User: The target is a carrier domain-containing protein from Streptomyces, possibly just one domain of it: MTAHSHTVSEIVVRHWLAERIGILLDRAGHEIQPDVLMAEYGLDSLQAVALAGEAEDRWGLPVDPDVAWQYPTVALLAAHLAARIADGD

The starting nanobody is: QVQLVESGGGVVQPGRSLRLSCAASGFTSSITNIGWYRQAPGKQRELVASIRSRDGIKNYADSVKGRFTISRDNSKNTMYLQMNSLKPEDTAVYYCATIERPRGTFPFYIHWGQGTQVTVSS

Folding the sequences together gives this model.
Amino acid sequence: MTAHSHTVSEIVVRHWLAERIGILLDRAGHEIQPDVLMAEYGLDSLQAVALAGEAEDRWGLPVDPDVAWQYPTVALLAAHLAARIADGD
Amino acid sequence: QVQLVESGGGVVQPGRSLRLSCAASGFTSSITNIGWYRQAPGKQRELVASIRSRDGIKNYADSVKGRFTISRDNSKNTMYLQMNSLKPEDTAVYYCATIERPRGTFPFYIHWGQGTQVTVSS
């Protein structure tokens, strides 16, 4: 058992993001492809801010409200979040 | 108004290289990403490579890492995609695009070029 922090694979974060985006958009999570822009699925500004807040709650670390504009695909955002989680941010 | 014009596409044999150019104008400080996307027949447009405006960090799709290189000429407002070791799977229309969050607005803006066809035929 890791004593200090929980390691979360990037794949786990991708899956979580796809599922949460699917819920926000009333779509199945498997329809959310990791290299397609989230905005191309119709994710809007309010939903993007909500997603950031959900990620903050899920992993207990600060997540910038504009994170989806900075990392606009599931793959990019998952890589960013996984790195943050690994660092204990 | 952001305007994007791609060039450099063509028909090439597998293993060859192409260099795409994206001439851009009308950039604003609200642009968060600039990059290359591609759409193969029957598929959605997907990220190939991007540059994050905030810090210049470059990102690549797994399928192109080590083969493709995104770069930017600061003096010309031009973005490039160097595509080496091309495979038939790289056949697609390639678009340059910007992502913008205008101040105080709700929607993402995605500004697309008209696209340039890349065909890798065996």

Where do they meet?

Reply: The site centers on target residues D35 to Y41 and W69 to L76. The nanobody's framework covers much of the first stretch, while its CDR loops gather around target W69 to P72. Numbering is sequential along each chain, not an antibody scheme. All structures here are modeled, so every effect on binding is a prediction, not a measurement.

User: What does T32R/S50V do to the nanobody?

Reply: Predicted binding is greatly reduced. In CDR1, T32 rests against target W69 and hydrogen-bonds to its backbone, while S50 in CDR2 grazes target L76. The variant has no reliable pose, and either substitution could be responsible.

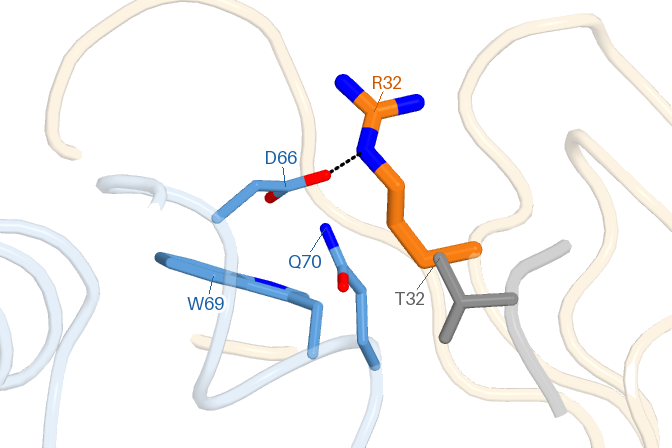
T32R near target D66, W69 and Q70, with the old side chain gray, the new one orange and target residues blue. Throughout, dashed lines are the polar contacts of just the one model drawn; the description keeps to bonds found in a majority of the models.

User: And F108V, in CDR3?

Reply: It ranks far lower than the start. F108 lies against target A39, A48, A68 and W69. Valine may leave this hydrophobic patch underfilled in this background, though the model cannot place the variant reliably.

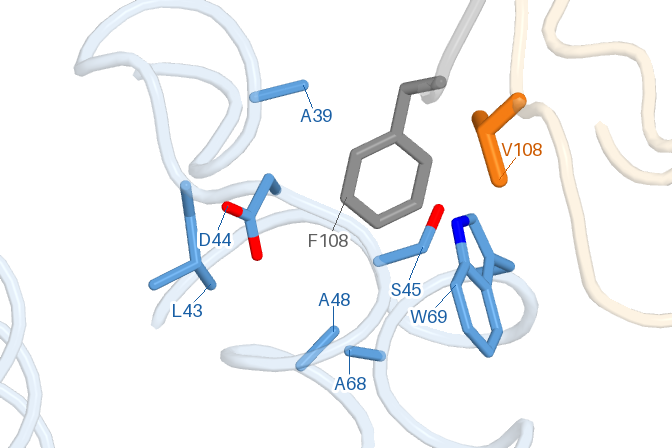
F108V among target A39, A48, A68 and W69.

User: What about N59T/F108E?

Reply: This design is much less likely to bind, by the model, and no clear pose emerges. It alters both CDR2's contact with target L76 and the ring against target W69. Burying glutamate's charge is plausibly costly, but its effect is not isolated.

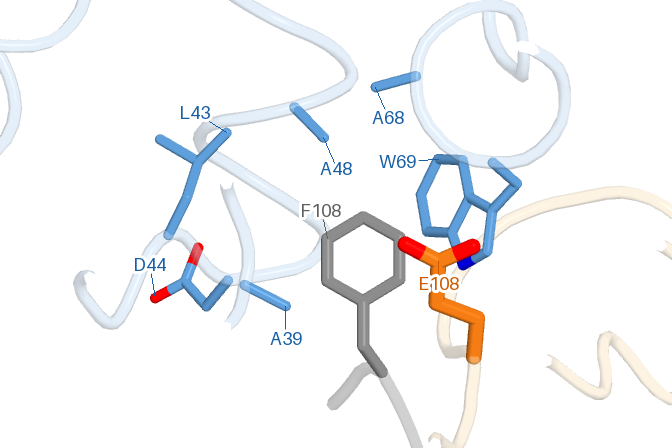
F108E laid onto the earlier design's pose, near target A39, A68 and W69.

User: How does R52V fare?

Reply: It ranks higher and becomes the running best. Valine keeps this CDR2 position against target Q70 and Y71, although the hydrogen bond to Y71 goes, as does binder R54's contact with Q70. A compact side chain may provide the packing without the cost of immobilizing a long arginine.

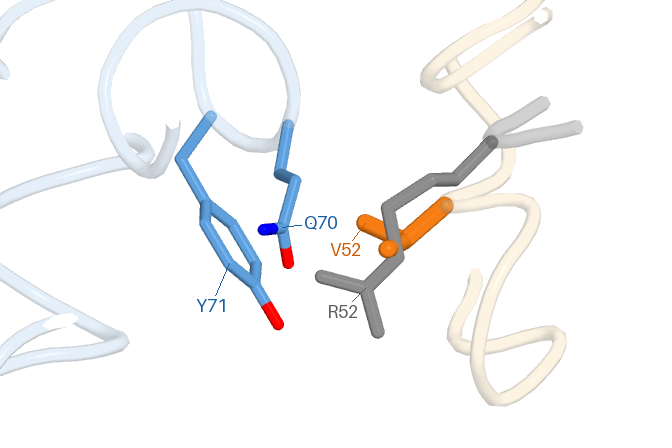
R52V beside target Q70 and Y71.

User: What happens with N33D?

Reply: It is predicted to destabilize the complex severely. N33, in CDR1, touches target P72 and hydrogen-bonds to the Q70 backbone. Aspartate has a similar shape but adds charge and cannot donate that bond, which may explain why no dependable pose appears.

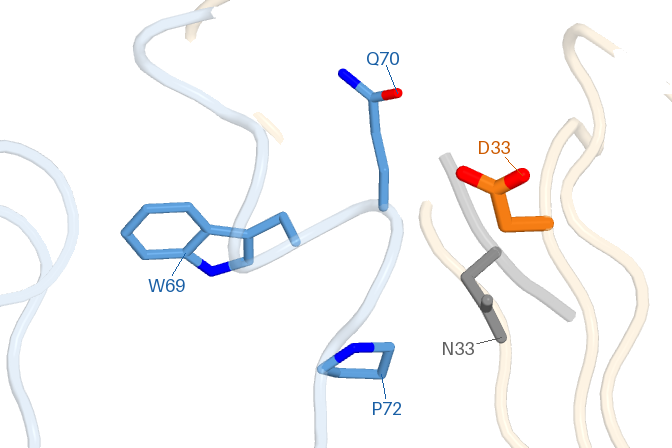
N33D laid onto the earlier design's pose, beside target W69, Q70 and P72.

User: And I99Y/R101T, both in CDR3?

Reply: Predicted binding is reduced. Tyrosine keeps isoleucine's contacts with target W69 and P72 and adds L37, but threonine gives up a salt bridge to target D66 and only brushes W69. Losing the charge pair may outweigh the added packing.

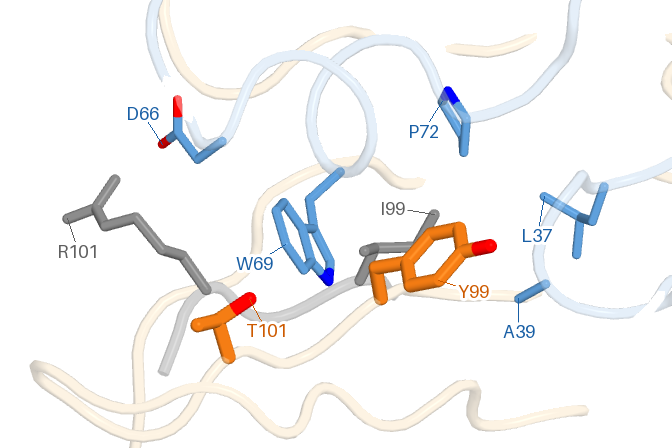
I99Y/R101T with target L37, D66, W69 and P72.

User: What does N59G/F108V give?

Reply: Predicted binding is improved, and both substitutions join R52V in the running best. Glycine nearly lets go of target L76, while position 108 keeps target W69 and trades S45 for A39. Elsewhere, binder D62 gains a salt bridge to target R14, and binder P102 settles against target S45 and W69. Since F108V alone ranks far lower in the starting sequence, its effect seems to depend on position 52, 59 or both.

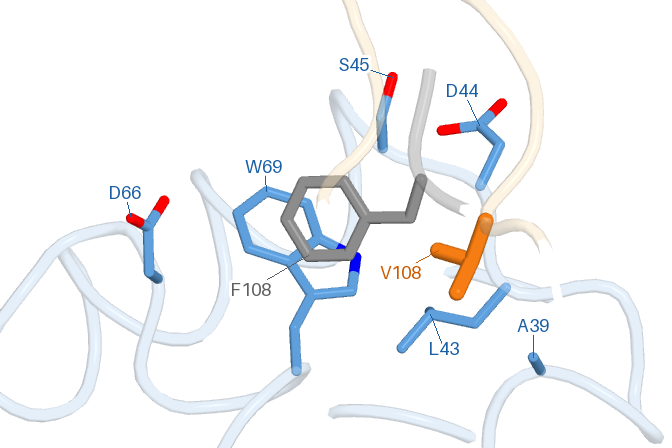
F108V near target A39, S45 and W69.

User: How about S50V/G59Y?

Reply: The design ranks far lower. Both CDR2 residues previously just skim target L76, and enlarging them leaves no trustworthy pose. Crowding is a possible cause.

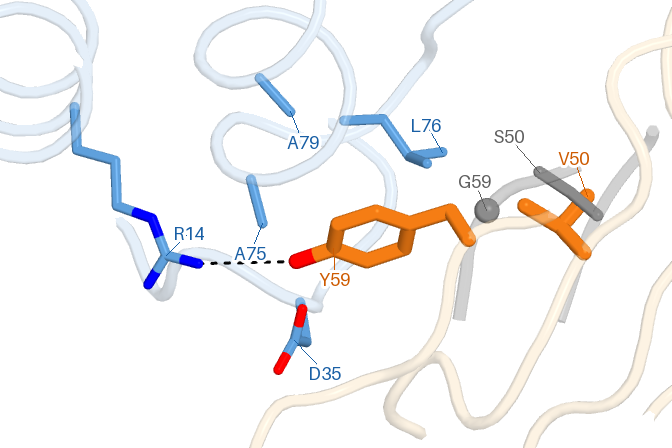
S50V/G59Y near target R14, D35 and L76.

User: And V52M/G59A?

Reply: By the model, binding becomes much less likely. Methionine lengthens the side chain facing target Q70 and Y71, and alanine adds a methyl near target L76 while restricting the backbone. Either could disturb the fit, but the pose is too uncertain to tell.

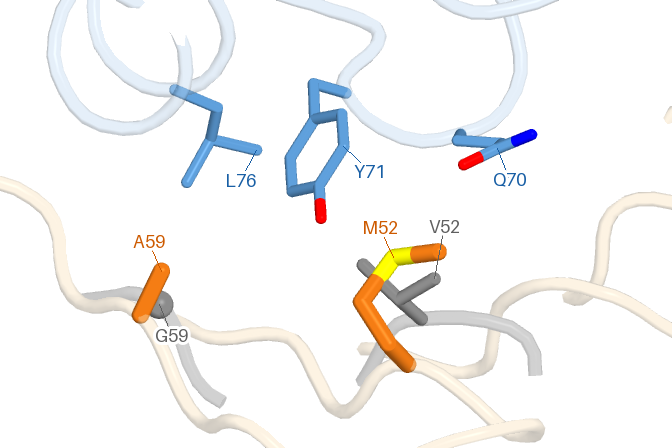
V52M/G59A beside target Q70, Y71 and L76.

User: What is the effect of G59F/P102Q?

Reply: The pair is predicted to destabilize the complex greatly. Phenylalanine reaches target A75 and L76, but glutamine loses proline's contacts with target S45 and W69. The salt bridge from binder D62 to target R14 also disappears, as does binder I99's packing against W69. New contacts, including a salt bridge from binder R45 to target E40, apparently do not compensate.

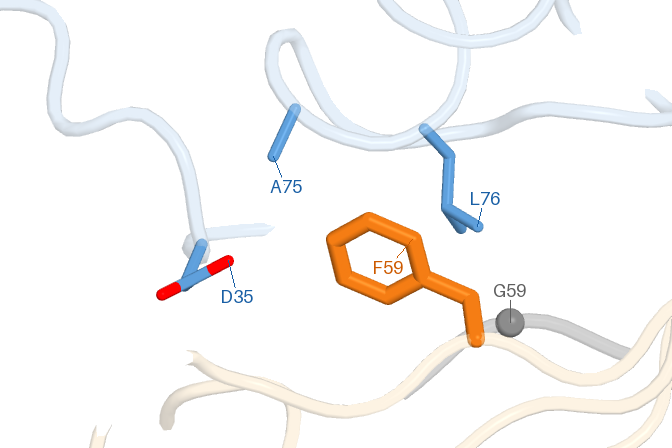
G59F near target D35, A75 and L76.

User: And D55S/F106S?

Reply: Predicted binding is essentially unchanged, so the running best stays. CDR2 loses only D55's marginal contact with target Y71. In CDR3, position 106 hydrogen-bonds to target S45 through its backbone, which serine also does.

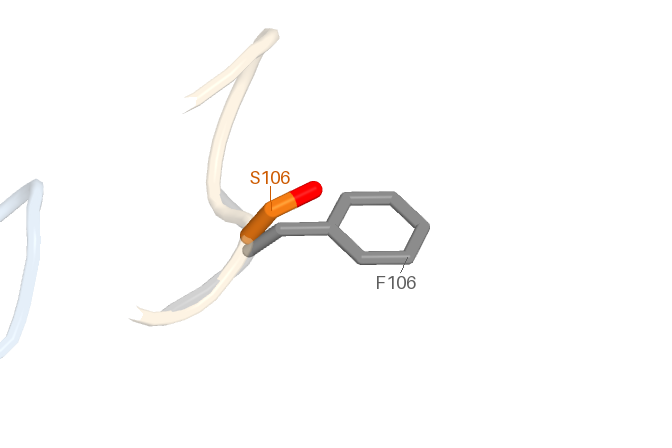
F106S, with no target residue close enough to be drawn.

User: What about T32I/F106S?

Reply: This pair is predicted to stabilize the complex, and both substitutions are carried forward. Isoleucine loses threonine's hydrogen bond but still lies against target W69 and Q70, while S106 has no lasting contact. A few contacts elsewhere also go, so the contacts alone do not explain the gain. The neutral result for D55S/F106S hints that the more hydrophobic residue 32 is responsible.

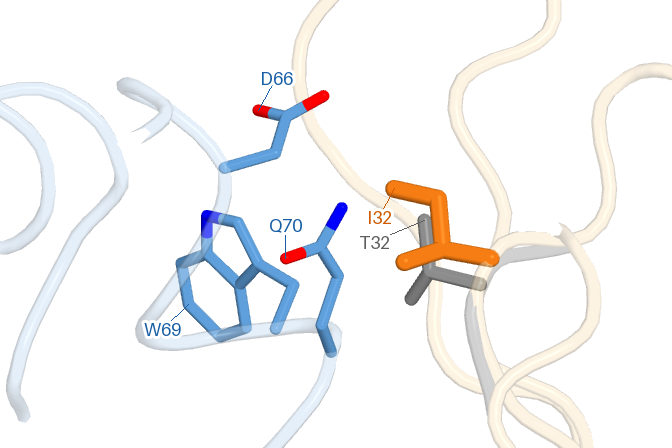
T32I beside target D66, W69 and Q70.

User: How does P107V compare?

Reply: It ranks about the same and is not kept. Either residue at this CDR3 position only grazes target S45. Binder I32 gains a contact with target D66, and binder S106 regains its backbone bond to S45, without evident benefit.

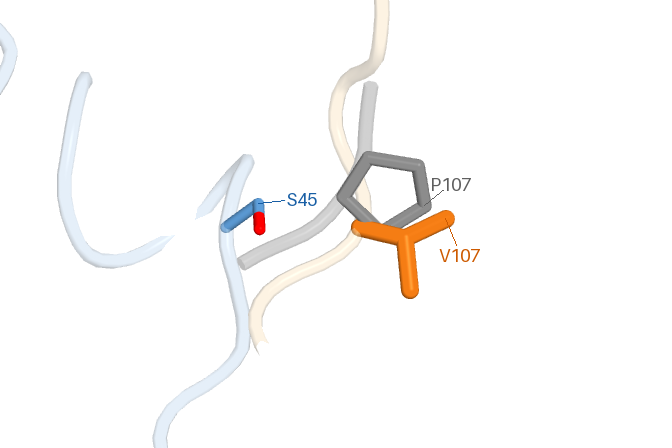
P107V near target S45.

User: And V52K/V108W?

Reply: The design ranks lower. Lysine adds hydrogen bonds to target Q70 and Y71. Tryptophan extends beyond target W69 to M38, A39, A68 and P72, and bonds to the L43 backbone. These richer contacts do not account for the result, though strain or the cost of stripping water from lysine might.

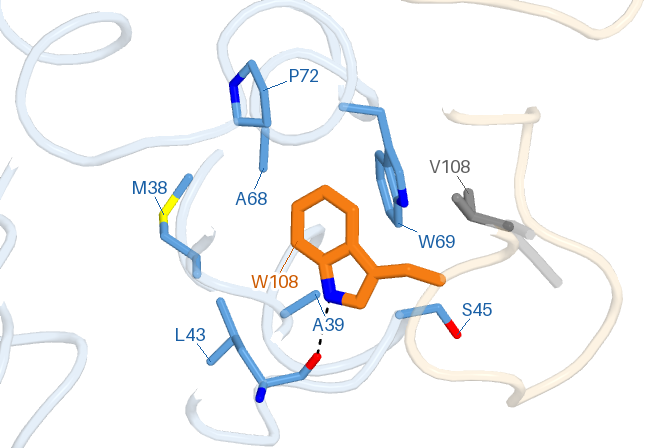
V108W among target M38, A39, L43, A68, W69 and P72.

User: What does S50V/V52S do?

Reply: Predicted binding is sharply reduced. Position 50 still hardly reaches target L76, serine loses the packing against target Q70 and Y71, and binder N33 slips off target P72. The lost packing may matter, but every design containing S50V ranks far lower, so that substitution is also suspect.

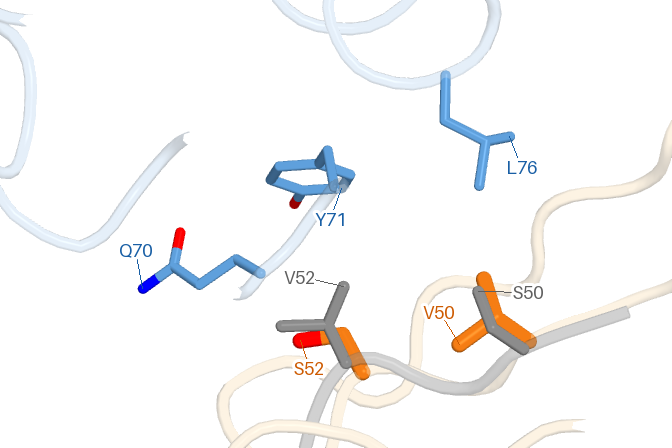
S50V/V52S with target Q70, Y71 and L76.

User: And G59N/V108P?

Reply: It is less likely to bind, by the model. Asparagine adds packing against target Y71 and L76, and proline keeps valine's contact with target W69. The contacts offer no clear cause, though both substitutions restrict backbone freedom.

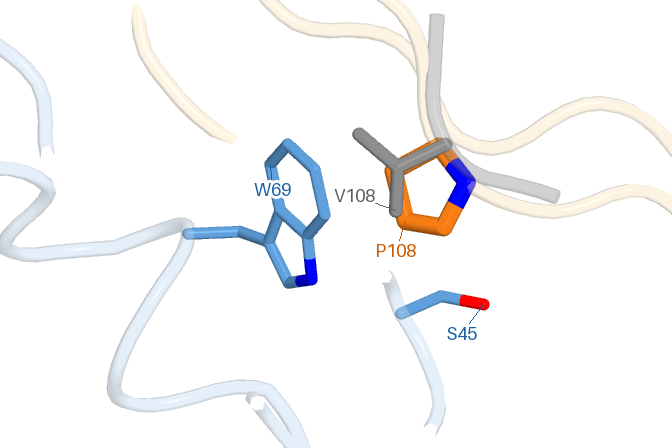
V108P near target S45 and W69.

User: Which design ranks highest overall?

Reply: The one carrying T32I/R52V/N59G/F106S/F108V, which ranks far higher than the start and has a confidently predicted interface.

Its sequence is: QVQLVESGGGVVQPGRSLRLSCAASGFTSSIINIGWYRQAPGKQRELVASIVSRDGIKGYADSVKGRFTISRDNSKNTMYLQMNSLKPEDTAVYYCATIERPRGTSPVYIHWGQGTQVTVSS

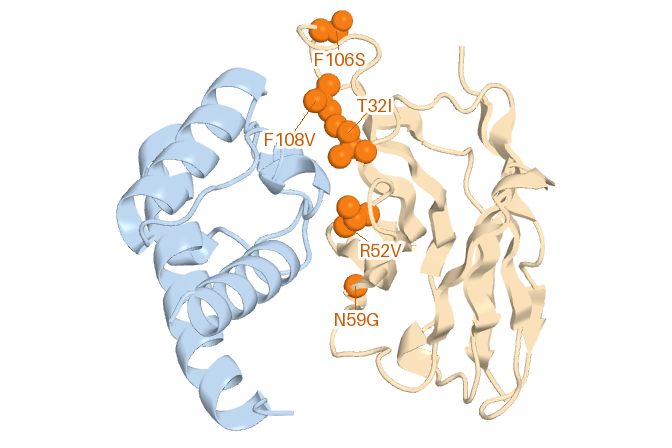
The whole final complex, with the target pale blue, the binder pale orange and side chains that differ from the start as orange spheres.

User: What does this target want from a binder?

Reply: The predictions favor compact hydrophobic side chains around target W69 to P72, supplied by binder I32, V52, I99 and V108, plus an amide at binder 33 to bond with the target's Q70 backbone. Salt bridges flank this core, from binder R54, D62 and R101 to target D64, R14 and D66, respectively. In the framework, Y37 and W112 cover target L37, Q44 bonds to target Y41, and L47 pairs backbones with target D35, although no design varies these residues.

The predictions also favor keeping binder S50 and G59 small, while positions 106 and 107 appear tolerant. They disfavor aspartate at 33, and designs carrying arginine at 32, a long or polar residue at 52, replacements for R101 or P102, or glutamate, tryptophan or proline at 108. Most of those warnings come from paired substitutions, so each needs judging in its own sequence background.